Interviewer: The target is an archaeal peptidylprolyl isomerase: MDETSRTTATVVIDLYASQAPDHVENFIAHSVNDNYKSTIFHRVIDGFMIQGGDFESGTGSGGHAYNWYGYCNGQAETSSSACDRTSWTVGDEANNGLVHEPGVISMAKTSSPNTGGSQFFIVPEDSTPSHLDGQHTVFGKVSSGLSSVTAISDVETGDNDRPIFEVRLLSVDIS

The starting nanobody, numbered sequentially, is: QVQLQESGGGLVQPGGSLRLSCAASGTGTGLYYAGWYRQAPGKERELVASINEGGKTKYAESVEGRFTISRDNVKNTLYLQMNSLKPEDTAMYYCRDRANESWGQGTQVTVSS

A model of the two together, with the target as the first chain:
């Protein structure tokens, strides 16, 4: 009975609170409340990005903002009273002067504005997805462990770009 | 929403060539991260070739050197040039826009004498 061996890695990310304050606050709030603990990178595309943070379904269909940021499923509202929490989204901060270069962390969302909830993606070493500039909010950048992000981007995936062997995000620690 | 339509499939003899096309339409992206997949009867769908935003390509080992993926950013069209076709290449071929998670309906390629 030989046990399955596992590899763990640490990725350190500097958050850009001045350029994307709501996105940084939302990421921190999910992190300190363990919403990202034991989630997976459910969608991985070599030469593009690794995507995770769907604490609701693990498929890319779920996740929501931790706090009320004024948007209900992308629609601006003056109050949260008529908006179920599972529909809370963060308003885009994508015109903050930051671009999608290797190592950035950026917000996943639908094609509609202001629909980021909890999902995020990280850009590996060999990727510059510049077509996302001004549409997705860059809110940080990897300062250590980028080679691990690239290694994750290279794992074997099925036809929905889901890793064949799970890549699990064990925890996110804020310091 | 991106809609994808494949064309160019058909019946061809071993050693022959076909060129598949995939036209993208609708609102969204220009096939920045795209690929061709195939599914033979009774088998799982497999990635055959992919292309990223910068034009970097990758191929399944079974087709490398025989197939060429390319993209026309003006026409929003993805191509697969298939040369030296073998009976083992017989499958339904699908276009995928990987960034938008969209599939085409497929085009049949049959390699038979």
């Amino acid at each position: 009975m030989d046990e399955t061996s596992r590899t763990t890695a640490t990725v350190v990310i500097d958050l850009y609170a001045s350029q994307a304050p709501d996105h940084v606050e939302n990421f921190i709030a999910h992190s300190v409340n363990d919403n990202y603990k034991s989630t997976i990178f459910h969608r991985v595309i070599d030469g593009f990005m690794i995507q995770g943070g769907d604490f609701e379904s693990g498929t890319g269909s779920g996740g929501h903002a931790y706090n009320w940021y004024g948007y209900c499923n992308g629609q601006a509202e003056t109050s949260s009273s008529a908006c179920d929490r599972t529909s809370w989204t963060v308003g885009d901060e994508a015109n903050n002067g930051l671009v999608h270069e290797p190592g950035v962390i950026s917000m996943a969302k639908t094609s509609s504005p202001n629909t980021g909830g909890s999902q995020f993606f990280i850009v590996p070493e060999d990727s510059t997805p510049s077509h996302l500039d001004g549409q997705h909010t860059v809110f940080g950048k990897v300062s250590s462990g980028l080679s691990s992000v690239t290694a994750i981007s290279d794992v074997e995936t099925g036809d929905n770009d889901r890793p064949i062997f799970e890549v699990r995000l064990l925890s996110v620690d804020i310091s | 929403q991106v809609q994808l339509q494949e064309s160019g499939g058909g019946l061809v003899q071993p050693g022959g060539s076909l060129r598949l096309s995939c036209a993208a339409s609708g609102t969204g992206t220009g096939l920045y991260y795209a690929g061709w997949y195939r599914q033979a009867p009774g088998k799982e769908r497999e990635l055959v070739a992919s292309i990223n935003e910068g034009g970097k390509t990758k191929y399944a080992e079974s087709v490398e050197g025989r197939f060429t993926i390319s993209r026309d950013n003006v026409k929003n069209t993805l191509y697969l040039q298939m040369n030296s076709l073998k009976p083992e290449d017989t499958a339904m071929y699908y276009c995928r826009d990987r960034a938008n998670e969209s599939w085409g309906q497929g085009t049949q390629v049959t390699v038979s004498s």

Designer: Every structure and binding outcome here is predicted rather than measured.

Interviewer: What does E53G in the nanobody's CDR2 do?

Designer: It is computed to be unfavorable, so the starting design remains the incumbent. E53 packs against the target's P129 and hydrogen-bonds to its helical S130 and H131. Glycine has no side chain to do either, and the binder's Y33 also loses contact with P129.

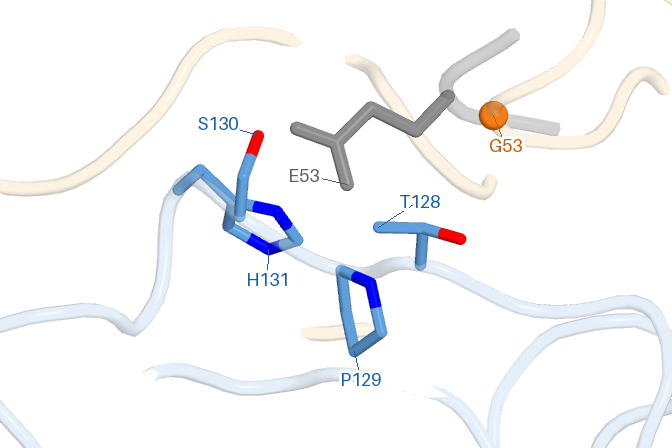
E53G beside target T128, P129, S130 and H131, with the old side chain gray, the new one orange and target residues blue. Only one of the repeated predictions is pictured each time, with dashes for its possible hydrogen bonds; the text goes by what most predictions agree on, which may be fewer bonds.

Interviewer: And N52D, next door?

Designer: That replacement is computed to be favorable and enters the incumbent. Both asparagine and aspartate only graze target G47, and the binder's E53 loses its hydrogen bond to the S130 backbone, so the contacts don't explain the gain.

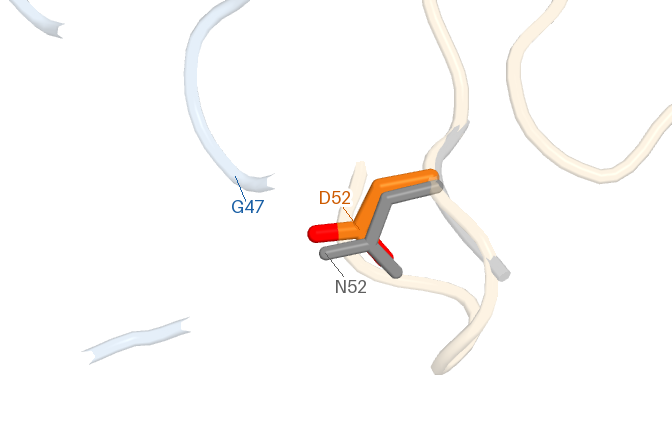
N52D with target G47.

Interviewer: What about D52T+T57I+A99E?

Designer: The prediction is favorable, and all three are carried forward. In CDR3, E99 keeps alanine's backbone hydrogen bond to target R43 and its packing on F48, while its longer side chain adds packing and a hydrogen bond with H131. In CDR2, T52 only brushes target D46 and G47, and position 57 has no stable contact before or after. The binder's Y33 loses its packing on P129. Reaching H131 may help, but no replacement can be credited alone.

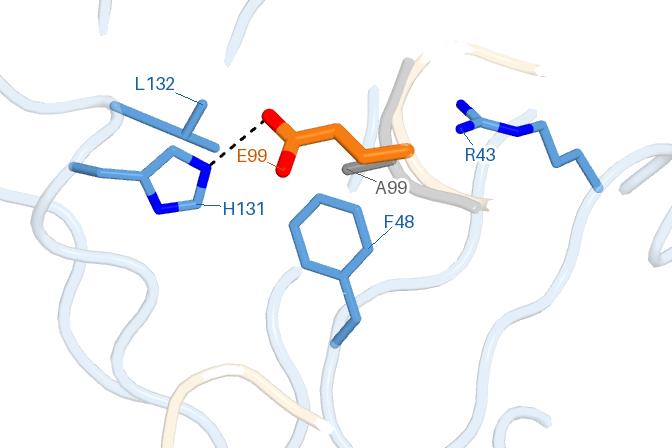
A99E with target R43, F48, H131 and L132.

Interviewer: How does E53G+N100R+E101Q compare?

Designer: It is computed to be unfavorable, and the incumbent stands. G53 gives up glutamate's hold on target H131. In CDR3, N100 grazes target R43, whereas R100 finds no lasting partner. Neutral Q101 still packs on R43 but cannot keep the salt bridge, and the binder's R96 loses its own with target D161. Any of these losses could contribute.

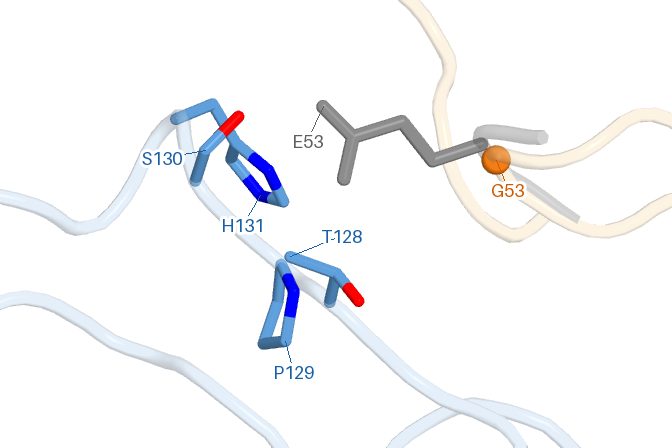
E53G with target T128, P129, S130 and H131.

Interviewer: What happens with G30T in CDR1?

Designer: It is computed to be about neutral and is not kept. Neither glycine nor threonine makes steady contact with the target, which probably leaves the added side chain little to do.

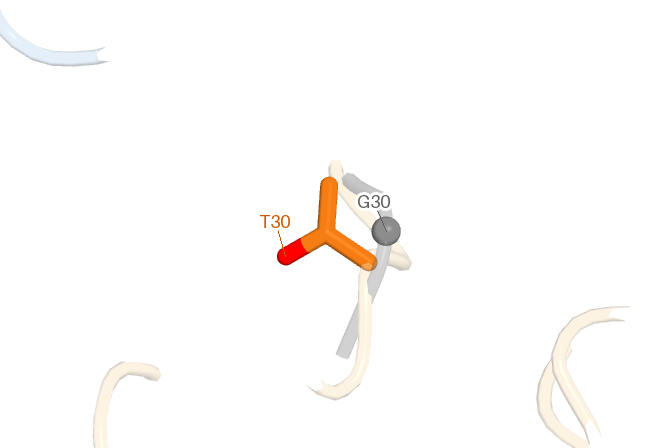
G30T, with no target residue near enough to draw.

Interviewer: And T29F+E53G+G54L?

Designer: This variant is predicted to be unfavorable, leaving the incumbent unchanged. CDR1 position 29 has no stable contact as threonine or phenylalanine. In CDR2, leucine brings position 54 just within reach of target D126 and T128, while G53 loses the packing and hydrogen bond with H131. That loss is a plausible cause, though the replacements aren't separated here.

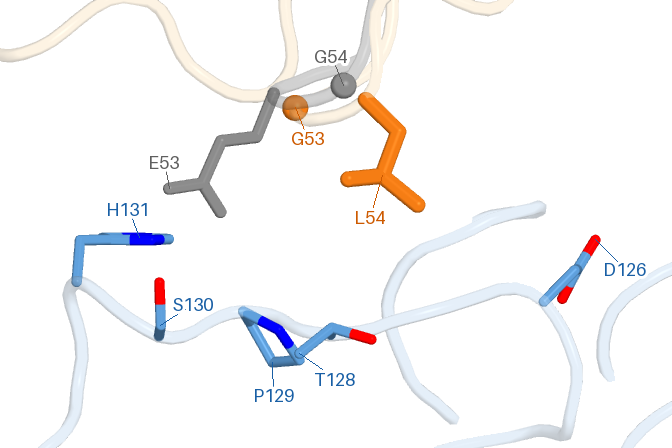
E53G and G54L with target D126, T128, P129, S130 and H131.

Interviewer: What does G54D do on its own?

Designer: It is computed to be favorable, giving a new incumbent. Glycine has no steady contact, and aspartate only skims target D126, a like charge, so direct attraction is an unlikely explanation. However, the binder's T52 now packs on target G47, and E53 gains a hydrogen bond to the H131 backbone. I infer that aspartate settles CDR2 into a shape that suits its neighbors.

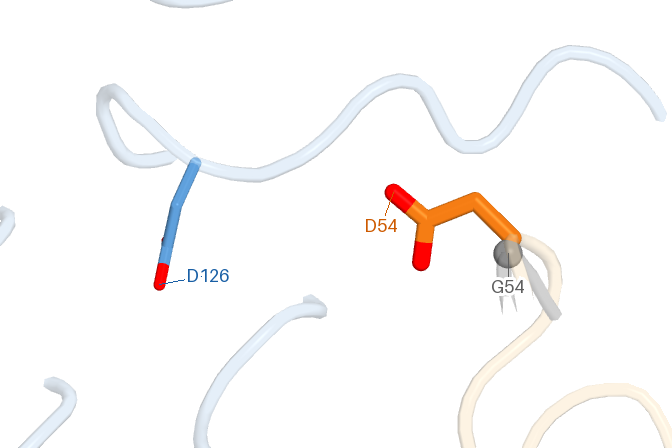
G54D with target D126.

Interviewer: How about T52N+E53G+I57T?

Designer: The combination is computed to be unfavorable and is dropped. N52 merely grazes target G47, where threonine packs against it. G53 loses the packing on P129 and H131 and the hydrogen bonds to H131. Position 57 again has no steady partner. CDR2's grip appears to loosen, though I can't apportion the cost.

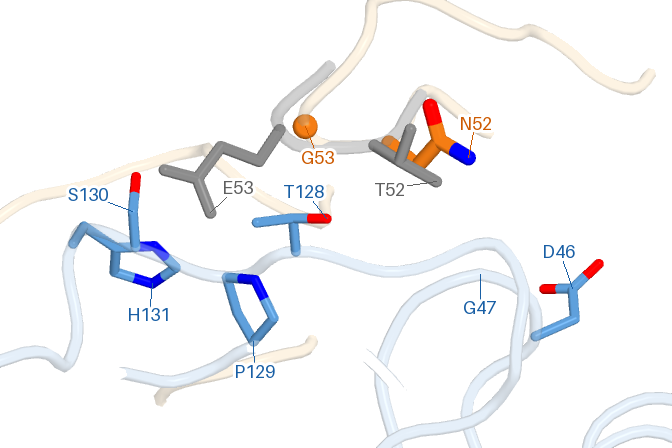
E53G and T52N with target D46, G47, T128, P129, S130 and H131.

Interviewer: And K56A, also in CDR2?

Designer: Essentially no change is predicted, so K56 stays. Lysine only brushes target D126, and alanine has no stable contact. The opposite charges look promising, but such a marginal encounter seems to contribute little.

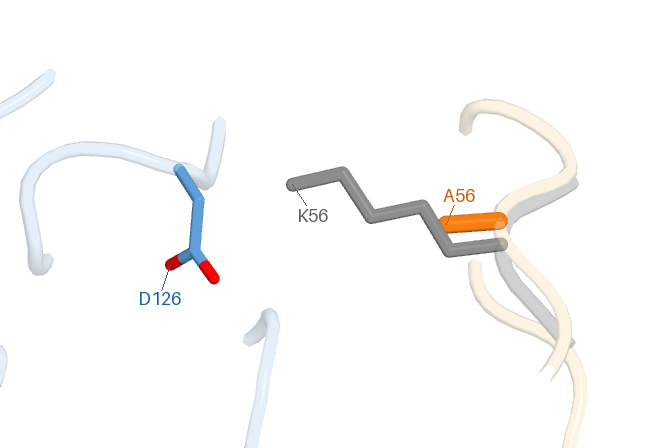
K56A with target D126.

Interviewer: What does E53G alone do to the present incumbent?

Designer: It is computed to be strongly unfavorable, and E53 stays. The packing on target P129 and H131 disappears, as do the hydrogen bonds to H131, and the binder's Y33 loses H131 too. A new salt bridge from the binder's R98 to target D46 doesn't compensate. This suggests that glutamate both grips the helix and supports the contacts around it.

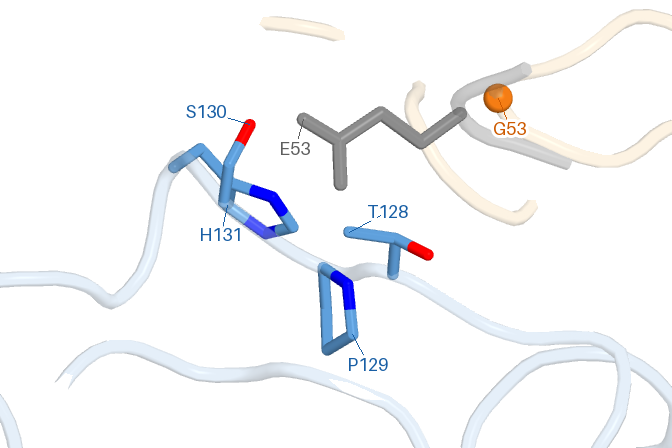
E53G with target T128, P129, S130 and H131.

Interviewer: What about Y32D in CDR1?

Designer: The computed effect is unfavorable, so tyrosine remains. Its ring packs against target H131, which the short aspartate hardly reaches. The binder's E53 also loses its P129 packing and its hydrogen bonds to H131. The broad ring may help position the histidine for its other partners.

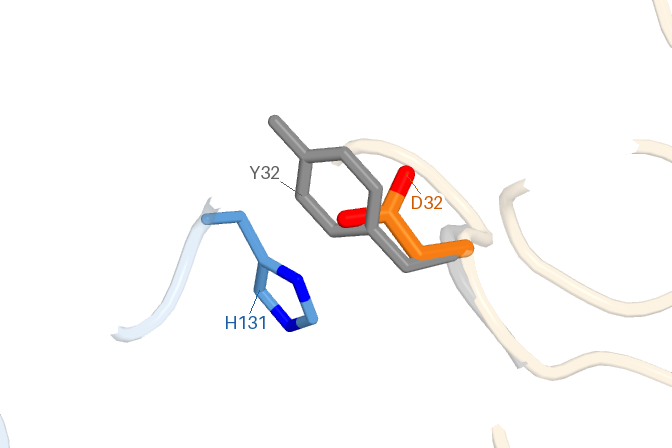
Y32D with target H131.

Interviewer: And R96I in CDR3?

Designer: It is computed to be unfavorable and is set aside. Arginine forms a salt bridge with target D161, while the uncharged isoleucine makes no lasting contact. Framework residues Y37, R45 and W103 also lose their packing on target D159, so the bridge may hold that acidic loop against the nanobody.

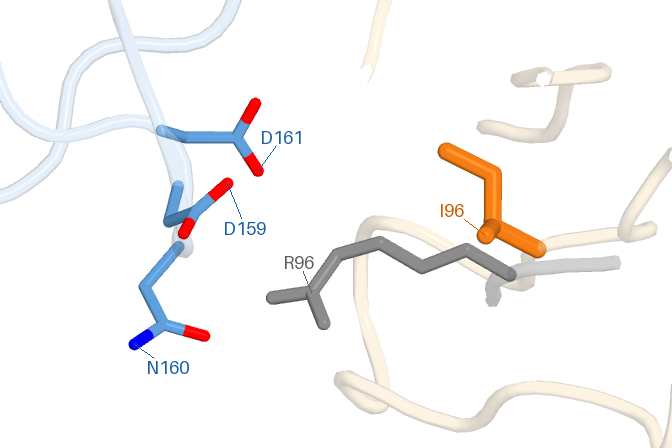
R96I with target D159, N160 and D161.

Interviewer: How does Y33W in CDR1 fare?

Designer: It is predicted to be strongly unfavorable, and the incumbent keeps Y33. Tryptophan retains tyrosine's packing on target F48, P129 and H131, adds I45 and G47, and hydrogen-bonds to the G47 backbone. The binder's R96 also gains a hydrogen bond to the D159 backbone. But T52 loses its packing on G47, and E53 loses P129 and its bond to the H131 backbone. The larger ring may crowd CDR2 out of place, making extra contacts a poor trade.

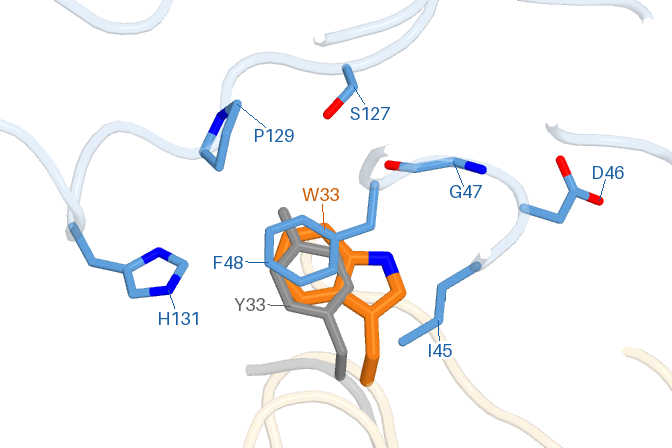
Y33W with target I45, D46, G47, F48, S127, P129 and H131.

Interviewer: What about K58H+R98Y+E99Q?

Designer: Together they are computed to be strongly unfavorable, and none is kept. In the incumbent, CDR2's K58 forms a salt bridge with target D46. In CDR3, R98 pairs with D161 and packs on I45, E99 engages F48 and H131, and both backbones bond to R43. The variant has no reliably predicted binding arrangement, so I can't describe its contacts. Removing these charges may matter, but no single replacement can be blamed.

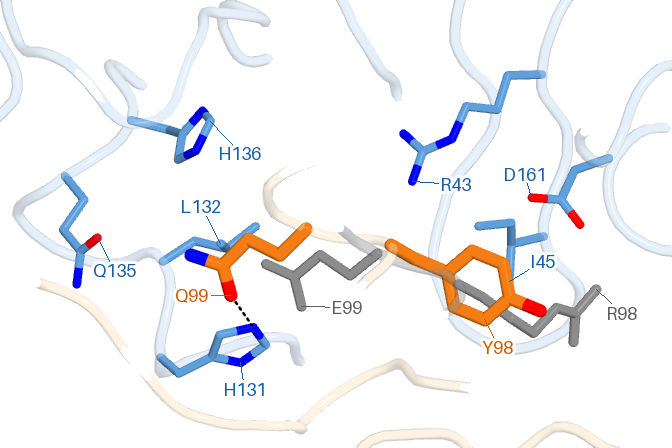
E99Q and R98Y with target R43, I45, H131, L132, Q135, H136 and D161.

Interviewer: And R96N?

Designer: It too is computed to be unfavorable, so R96 stays. Asparagine loses the salt bridge to target D161, and the binder's Y37, R45 and W103 again lose their packing on D159. Since polar and hydrophobic replacements both fall short, arginine's charge and reach probably matter.

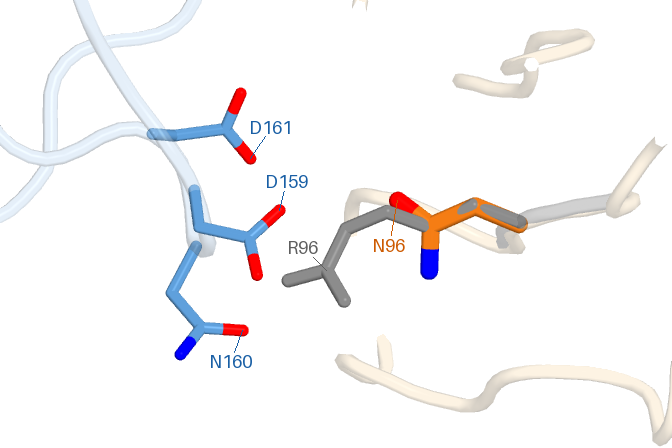
R96N with target D159, N160 and D161.

Interviewer: Which design is best overall?

Designer: The one carrying N52T+G54D+T57I+A99E relative to the start. It is computed to be far more favorable than the starting design, with a confidently predicted interface: QVQLQESGGGLVQPGGSLRLSCAASGTGTGLYYAGWYRQAPGKERELVASITEDGKIKYAESVEGRFTISRDNVKNTLYLQMNSLKPEDTAMYYCRDRENESWGQGTQVTVSS

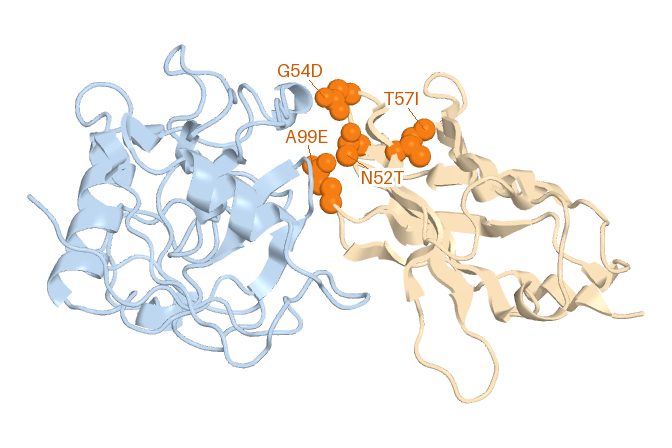
The final complex, with the target pale blue, the binder pale orange and side chains that differ from the start as orange spheres.

Interviewer: So what does this target want from a binder?

Designer: The predictions favor surrounding target H131 with tyrosines at binder positions 32 and 33 and glutamates at 53 and 99, with Y33 and E99 also packing on F48. They favor a long, positive side chain at 96 facing target D161, with the binder's Y37, R45 and W103 against D159. The modelled interface also pairs binder K58 with target D46, R98 with D161, and E101 with R43, although those residues, like E99, are varied only in combinations. In CDR2, aspartate is favored at 54, and the retained threonine at 52 packs on target G47.

The predictions argue against glycine at 53, aspartate at 32, tryptophan at 33, and shorter, uncharged side chains at 96. The replacements at 30 and 56, which make little or no contact, leave predicted binding about the same.